The target is a putative endonuclease from Pontibacter, possibly a single domain of it: MMQGEPHYFVYIFGDQTHENVEIGVAGDLYKLTHTQAVPGVESKTARLVYYEHYSAESDALHRQEQLTRDSLDHAIYLIESVNPNWLDLSDTLDN

The starting binder is a nanobody, numbered sequentially along its chain: QVQLVESGGGVVQAGGSLRLSCAASGSGYKPLVMAWYRQAPGNVRRLVAAIHTEIRLTNYEDSVRGRFTISRDNAENTVSLQMNSLKPEDTAIYYCNVKALNLETGDLEDSWGQGTQVTVSS

Predicted structure:
Amino acid sequence: MMQGEPHYFVYIFGDQTHENVEIGVAGDLYKLTHTQAVPGVESKTARLVYYEHYSAESDALHRQEQLTRDSLDHAIYLIESVNPNWLDLSDTLDN
Amino acid sequence: QVQLVESGGGVVQAGGSLRLSCAASGSGYKPLVMAWYRQAPGNVRRLVAAIHTEIRLTNYEDSVRGRFTISRDNAENTVSLQMNSLKPEDTAIYYCNVKALNLETGDLEDSWGQGTQVTVSS
């Protein structure tokens, strides 16, 4: 990944119940998970459980809209297909 | 649909090595997980190894850990399985699997190869 190029992430935070998710877009996923509370997430137990990388903001925003319009069950299916143990992915990020 | 082309199977003596390869193609898809499964006669298809496209996760079945290595090439649409120290119990049909996001629909889709036979003789 080249320094200075724009990076856009569609992310999902999940809580311990695996029944609540928050979907958003961020340009710096490391900063989001390590320096501030995620918008719309009230619980400190919520974890980054899924993300997708896009090089164009319009693609990331389109994808966020798709995910937000879908059911919670679809989001859970996606998380479990990629990250079946709901591991906290924030520790795998580069700063 | 993602199209998968598998190669690399065959017959080998115990202790030998084989490398399986799987090339994935299909415009409008974003691969998320690429994997190898195997199915021995009379058994269900089971995961052997999986590698993620962006998340730093790899998974191996316990019986192959340390002997098999899953990898992706720089093109990111080819997954390989290096199989070393092969044992007769590794004999199975090996299937490539790709879970890819259909960028048009937002659906996550599984694609499977036709399977390639690996036979390890004593």
């Amino acid at each position: 990944m080249m320094q200075g190029e724009p990076h856009y992430f569609v992310y999902i935070f999940g809580d311990q119940t695996h029944e609540n998710v928050e979907i958003g877009v961020a340009g710096d996923l490391y900063k989001l998970t390590h320096t501030q509370a995620v918008p719309g997430v009230e619980s400190k137990t919520a974890r980054l459980v899924y993300y997708e990388h896009y090089s164009a903001e319009s693609d990331a925003l389109h994808r966020q809209e798709q995910l937000t319009r879908d059911s919670l069950d679809h989001a859970i299916y996606l998380i479990e297909s990629v990250n079946p143990n709901w591991l906290d992915l924030s520790d795998t990020l580069d700063n | 649909q993602v199209q998968l082309v598998e190669s690399g199977g065959g017959v080998v003596q115990a202790g030998g090595s084989l490398r399986l390869s799987c090339a994935a193609s299909g415009s409008g898809y974003k691969p998320l997980v690429m994997a190898w499964y195997r199915q021995a006669p009379g058994n269900v298809r089971r995961l052997v190894a999986a590698i993620h496209t962006e998340i730093r996760l790899t998974n191996y079945e316990d019986s192959v850990r340390g002997r098999f290595t899953i990898s992706r090439d720089n093109a990111e649409n080819t997954v390989s399985l290096q199989m070393n120290s092969l044992k007769p119990e590794d004999t199975a049909i090996y299937y490539c699997n790709v879970k890819a996001l259909n960028l048009e629909t937002g659906d996550l889709e599984d694609s499977w190869g036709q399977g390639t036979q690996v036979t390890v003789s004593s």

All structures and binding outcomes here are computed predictions, not measurements.

What do E54S and I55V, two smaller side chains in CDR2, do?

Result: The pair is predicted to diminish binding. Ser54 rests against target Tyr51 but lacks the hydrogen bond Glu54 made to the backbone of target His53. Val55 keeps isoleucine's contact with Tyr51 and loses target Leu89. Both may simply be too short, and the starting design remains the running best.

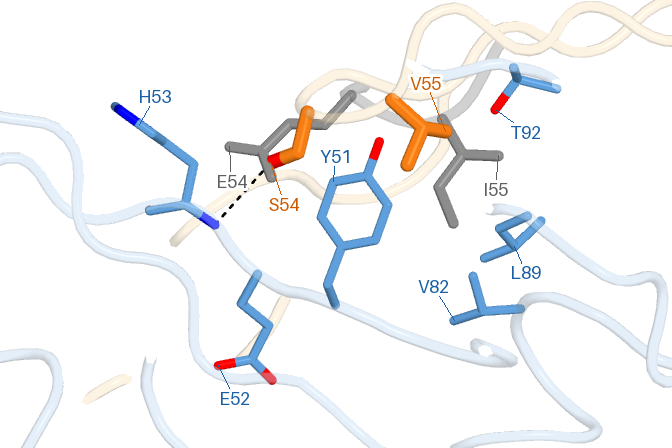
E54S and I55V near target Tyr51, His53 and Leu89, with old side chains gray, new ones orange and target residues blue. Throughout, dashed lines are the polar contacts of just the one model drawn; the text follows the consensus of the predictions, so the two can differ.

How does L32F in CDR1 fare alongside L103F and G106D in CDR3?

Result: Predicted binding is sharply reduced. Leu32 nestled against target Tyr50 and Val82, while the backbones of Leu103 and Gly106 hydrogen-bonded to target Gln66 and Arg63, respectively. The variant cannot be placed reliably, so the cause is unclear.

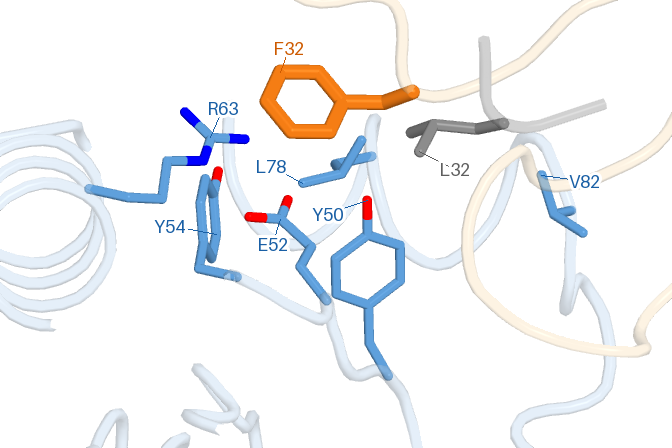
L32F near target Tyr50 and Val82.

What about L32N with E54Y?

Result: The variant is predicted to bind far worse. Its position on the target is uncertain. Polar asparagine may suit the hydrophobic patch at target Tyr50 and Val82 poorly, or tyrosine may disrupt the bond to target His53.

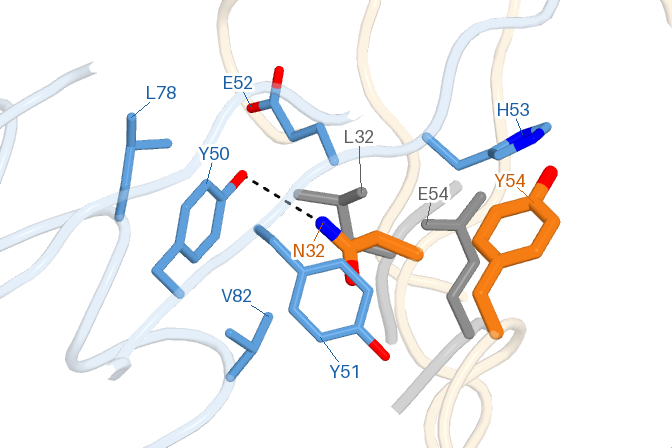
L32N and E54Y near target Tyr50, His53 and Val82.

How do H52M in CDR2 and L101W in CDR3 behave?

Result: They underperform badly in silico. No dependable binding mode emerges. His52 both touched target Val82 and hydrogen-bonded to its backbone, a bond methionine is ill equipped to replace. Tryptophan also adds considerable bulk where Leu101 lay against target Arg63.

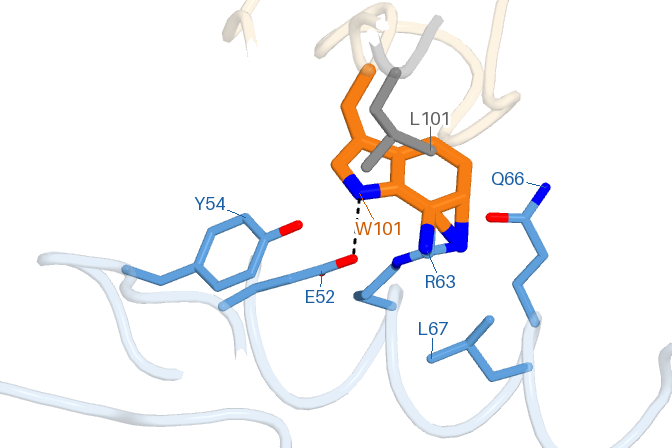
L101W near target Glu52 and Arg63.

What follows from L57F in CDR2 and D107S in CDR3?

Result: Predicted binding is essentially unchanged. Phe57 extends leucine's contact with target Leu87 to Leu89 and Thr92, and binder Leu101 picks up target Glu52. Ser107 gives up only a faint touch on target His74. The extra packing brings no clear benefit, and neither substitution is kept.

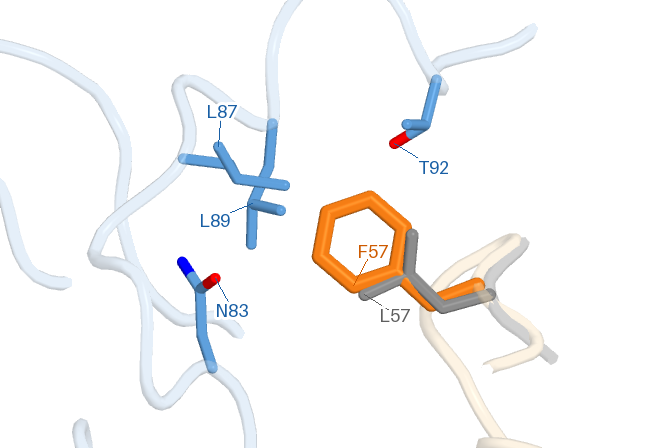
L57F near target Leu87, Leu89 and Thr92.

What happens with G106D and D110F, both in CDR3?

Result: This combination is predicted to bind much worse. Asp110 only grazed target Tyr77, whereas the Gly106 backbone bonded to target Arg63. Both G106D variants lack a credible placement, which casts suspicion on aspartate here without isolating it.

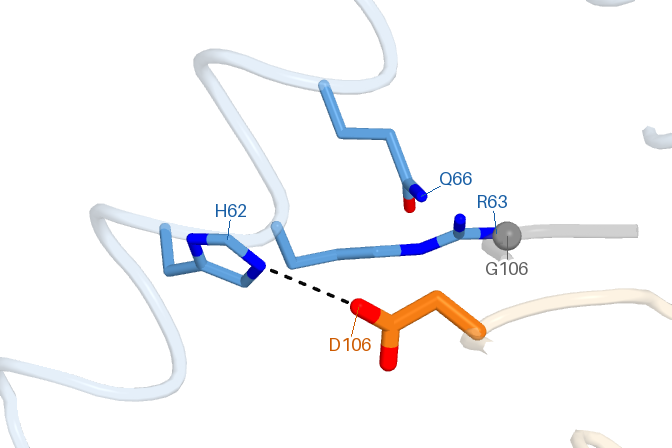
G106D near target His62, Arg63 and Gln66.

What if E54Q and R56N swap two CDR2 charges for amides?

Result: The pair is predicted to boost binding. Gln54 preserves the bond to the target His53 backbone and now leans on target Glu52, plausibly more comfortable beside that acid than glutamate was. Asn56 trades arginine's salt bridge with target Asp94 for hydrogen bonds to target Tyr51 and the Thr92 backbone.

Elsewhere, binder Ile55 gains target Val82, while binder Leu32 and Leu108 lose target Tyr50 and Leu78, respectively. This becomes the running best.

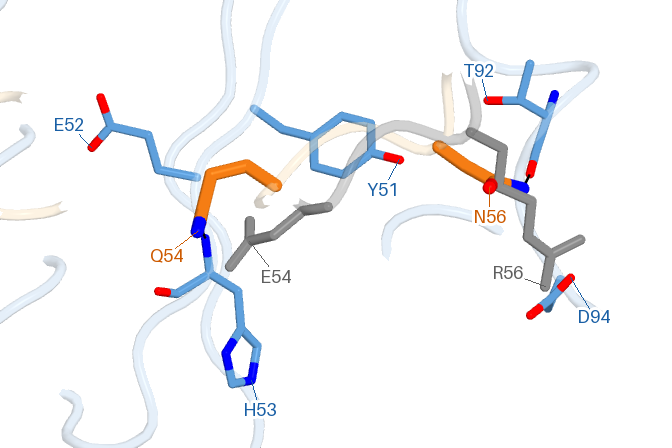
E54Q and R56N near target Tyr51, Glu52, His53, Thr92 and Asp94.

How do L57M in CDR2 and E104D in CDR3 perform?

Result: The variant outperforms the running best in silico. The contacts do not show why. Met57 only brushes target Leu87 and Leu89, where leucine sat against Leu89, and binder Asn56 loses its bond to target Thr92. Asp104 keeps the same backbone bond to target Gln66. Both substitutions are carried forward.

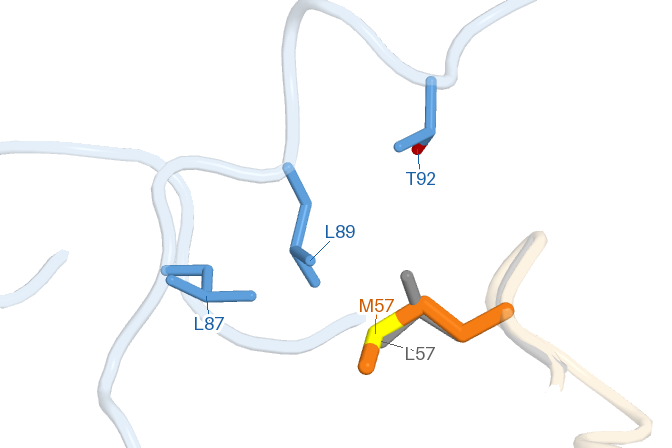
L57M near target Leu87, Leu89 and Thr92.

What comes of V33M in CDR1 with I55W and N56H in CDR2?

Result: Predicted binding is improved. Trp55 retains isoleucine's contacts with target Tyr51, Val82 and Leu89 and adds Tyr50 and Thr92, so its broad ring plausibly suits this largely hydrophobic surface. Met33 stays on target Val82, and His56, like the asparagine it replaces, is peripheral.

Binder Leu32 regains target Tyr50, and binder Gln54 adds a bond from its own backbone to target His53, although binder Gly106 loses one to target His74. The three substitutions share the credit and enter the running best.

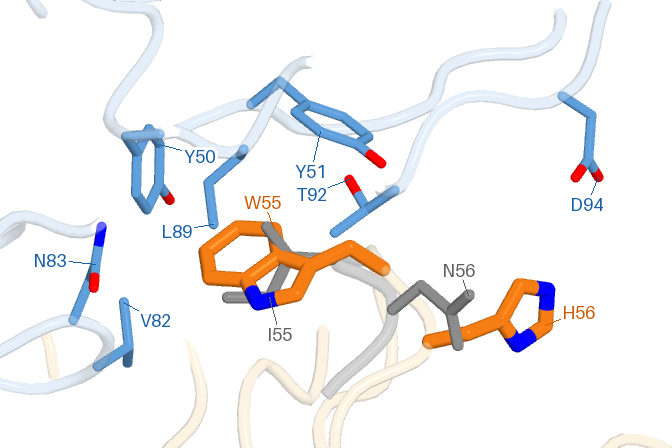
I55W and N56H near target Tyr50, Tyr51, Val82, Leu89, Thr92 and Asp94.

Where do K30T, W55Y and G106N, one per CDR, lead?

Result: Together they are predicted to diminish binding greatly. Lys30 bonded to the target His53 backbone and lay along target Tyr54, but threonine makes no lasting contact. Tyr55 bonds to the target Tyr51 backbone yet loses Tyr50 and Val82. Asn106 engages target Arg63 and Gln66, while the backbone bonds from binder residues 54, 103 and 104 disappear.

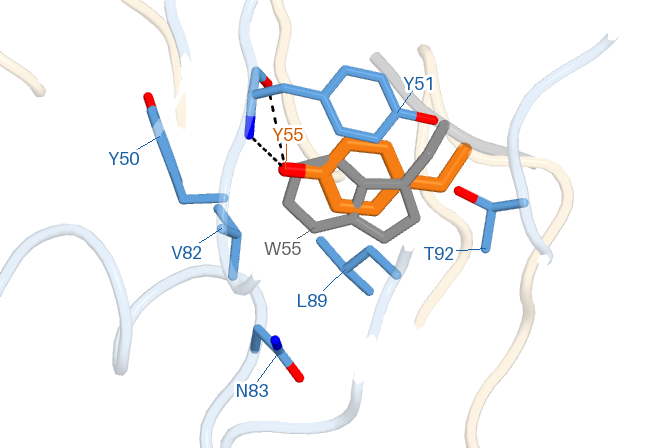
W55Y near target Tyr50, Tyr51, Val82 and Leu89.

And W55Y paired with Q54R?

Result: Predicted binding again drops steeply. No trustworthy arrangement is found. Arginine may be too large for glutamine's place against target Glu52 and His53, and tyrosine offers less surface than tryptophan, but the two effects cannot be separated.

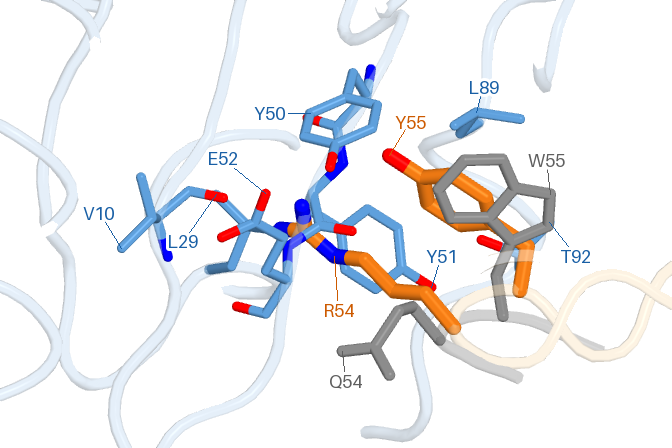
Q54R and W55Y near target Tyr50, Tyr51 and Glu52, with the variant superimposed on the earlier design's pose.

What is the effect of M57Y, L103I and L108Y?

Result: The variant is predicted to bind worse. Tyr57 settles on target Leu87, but Ile103 loses the backbone bond to target Gln66. In CDR3, Tyr108 keeps target Tyr77 and exchanges Leu78 for Ser81, perhaps a poorer fit to that helix. Binder Lys99 gains target Val82, while binder Leu32 slips off target Tyr50.

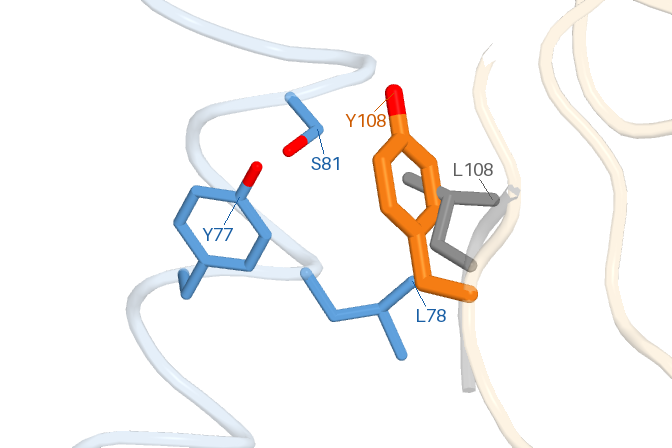
L108Y near target Tyr77, Leu78 and Ser81.

How does the binder respond to K30R, T105E and L108W?

Result: It underperforms by a wide margin in silico. The substituted residues offer little explanation. Arg30 reproduces lysine's contacts, Glu105 remains at the fringe of target Gln66, and Trp108 adds target Ser81 to Tyr77 and Leu78. The cost may lie elsewhere, as binder Trp55 shifts from target Thr92 toward Asn83, binder Gln54 loses its own backbone bond and binder Leu32 leaves target Tyr50.

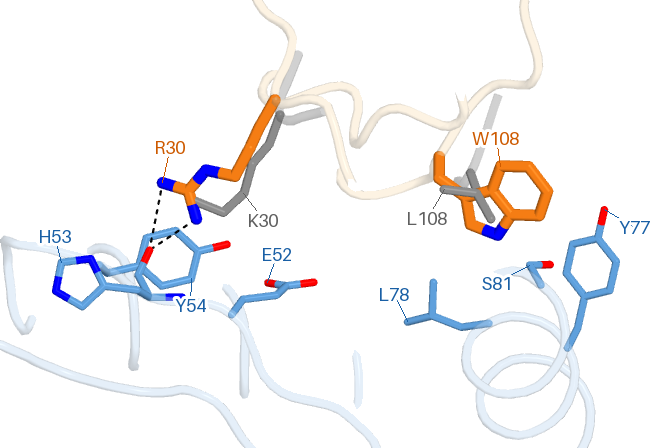
K30R and L108W near target His53, Tyr54, Tyr77, Leu78 and Ser81.

What do L103W and G106S bring to CDR3?

Result: Predicted binding stays about level. Trp103 keeps its backbone bond to target Gln66 and spreads over target Tyr54, Asp59, His62 and Arg63. Ser106 hydrogen-bonds to target Asp70, but binder Asp104 lets go of target Gln66. Burying this polar surface may cost as much as it returns, and the running best stands.

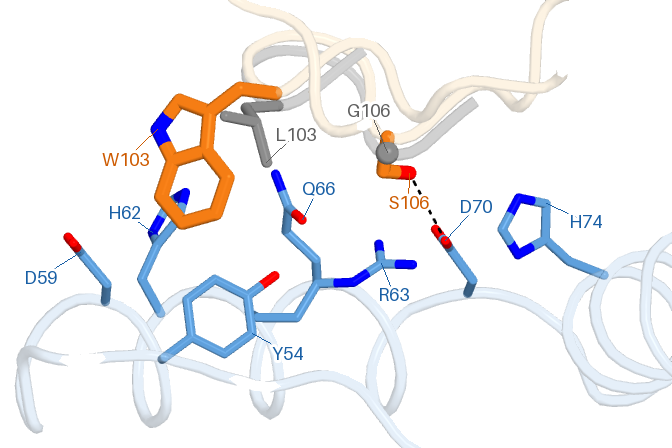
L103W and G106S near target Tyr54, His62, Arg63, Gln66 and Asp70.

How do K30A, L101Y and D104N play out?

Result: The trio is predicted to bind far worse. Ala30 is too short to maintain lysine's hold on target His53 and Tyr54. Tyr101 stays on target Arg63 and adds hydrogen bonds to Glu52 and Tyr54, but these apparently cannot offset the losses. Binder residues 103 and 104 both lose their bonds to target Gln66, and binder Gln54 loses its own backbone bond.

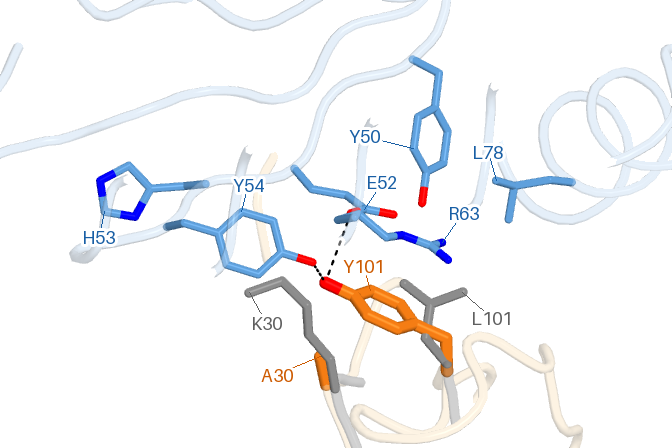
K30A and L101Y near target Glu52, His53, Tyr54 and Arg63.

What about L32Y together with L101I?

Result: Predicted binding is strongly reduced. Tyr32 still meets target Tyr50 and Val82, and Ile101 adds target Glu52 to Arg63. However, binder Gln54 and Asp104 lose their backbone bonds to target His53 and Gln66, respectively. The altered shapes may nudge the loops out of alignment.

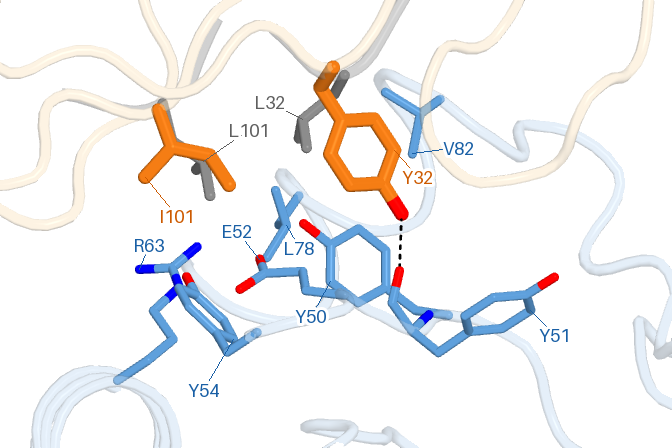
L32Y and L101I near target Tyr50, Glu52, Arg63 and Val82.

How does CDR3 fare with G106Y and L108I?

Result: The variant performs much like the running best in silico. Ile108 matches leucine on target Tyr77 and Leu78. Tyr106 covers target His62, Arg63 and Gln66, perhaps compensating for the lost bonds from binder residues 103 and 104 to that glutamine. Neither substitution is adopted.

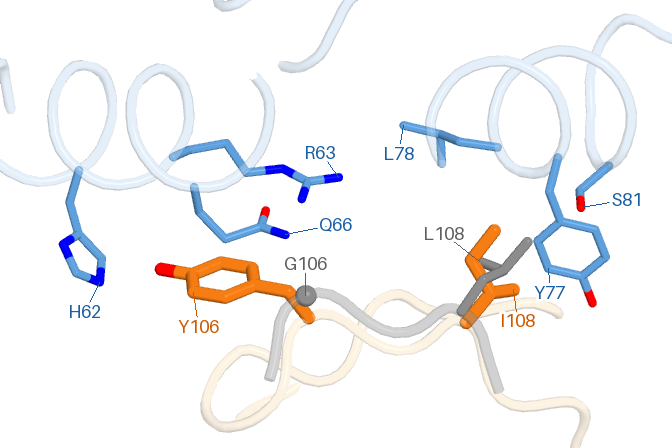
G106Y and L108I near target His62, Arg63, Gln66, Tyr77 and Leu78.

What happens when CDR1 carries K30M and L32W?

Result: The pair is predicted to diminish binding severely. The variant has no convincing placement. Methionine lacks the amine lysine can offer the target His53 backbone, and tryptophan may crowd the space by target Tyr50 and Val82.

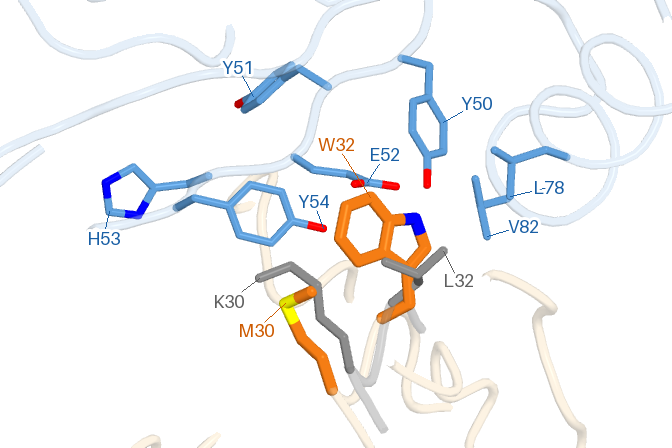
K30M and L32W near target Tyr50, His53, Tyr54 and Val82.

The overall best design carries V33M, E54Q, I55W, R56H, L57M and E104D. It is predicted to bind far better than the start, with a confidently modelled interface: QVQLVESGGGVVQAGGSLRLSCAASGSGYKPLMMAWYRQAPGNVRRLVAAIHTQWHMTNYEDSVRGRFTISRDNAENTVSLQMNSLKPEDTAIYYCNVKALNLDTGDLEDSWGQGTQVTVSS

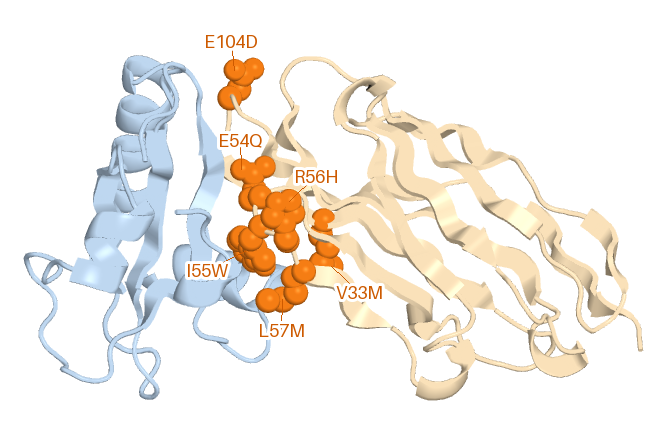
The whole complex, with the target pale blue, the binder pale orange and side chains that differ from the start as orange spheres.

The predictions favor a binder that covers the hydrophobic surface around target Tyr50, Tyr51, Val82 and Leu89 while hydrogen-bonding to the exposed backbone nearby. For coverage, they prefer tryptophan at binder position 55, supported by Leu32 and Met33. For hydrogen bonds, they prefer Lys30 and a neutral Gln54 at target His53, with binder His52 at target Val82.

In CDR3, the predictions favor leucine at 101 against target Arg63 and leucine or isoleucine at 108 against target Tyr77 and Leu78. The backbone of binder residues 103 and 104 holds target Gln66. Positions 57, 103 and 106 can accept an aromatic ring, though without a predicted gain.

The predictions argue against replacing binder Lys30, Leu32 or Leu101, and against tyrosine at 55, aromatics at 108, or aspartate or asparagine at 106. Because substitutions always came in groups, these preferences are inferences. Added contacts alone are a poor guide, since several variants gain them and are still predicted to bind far worse, each time losing the bond from the Gln54 backbone to target His53.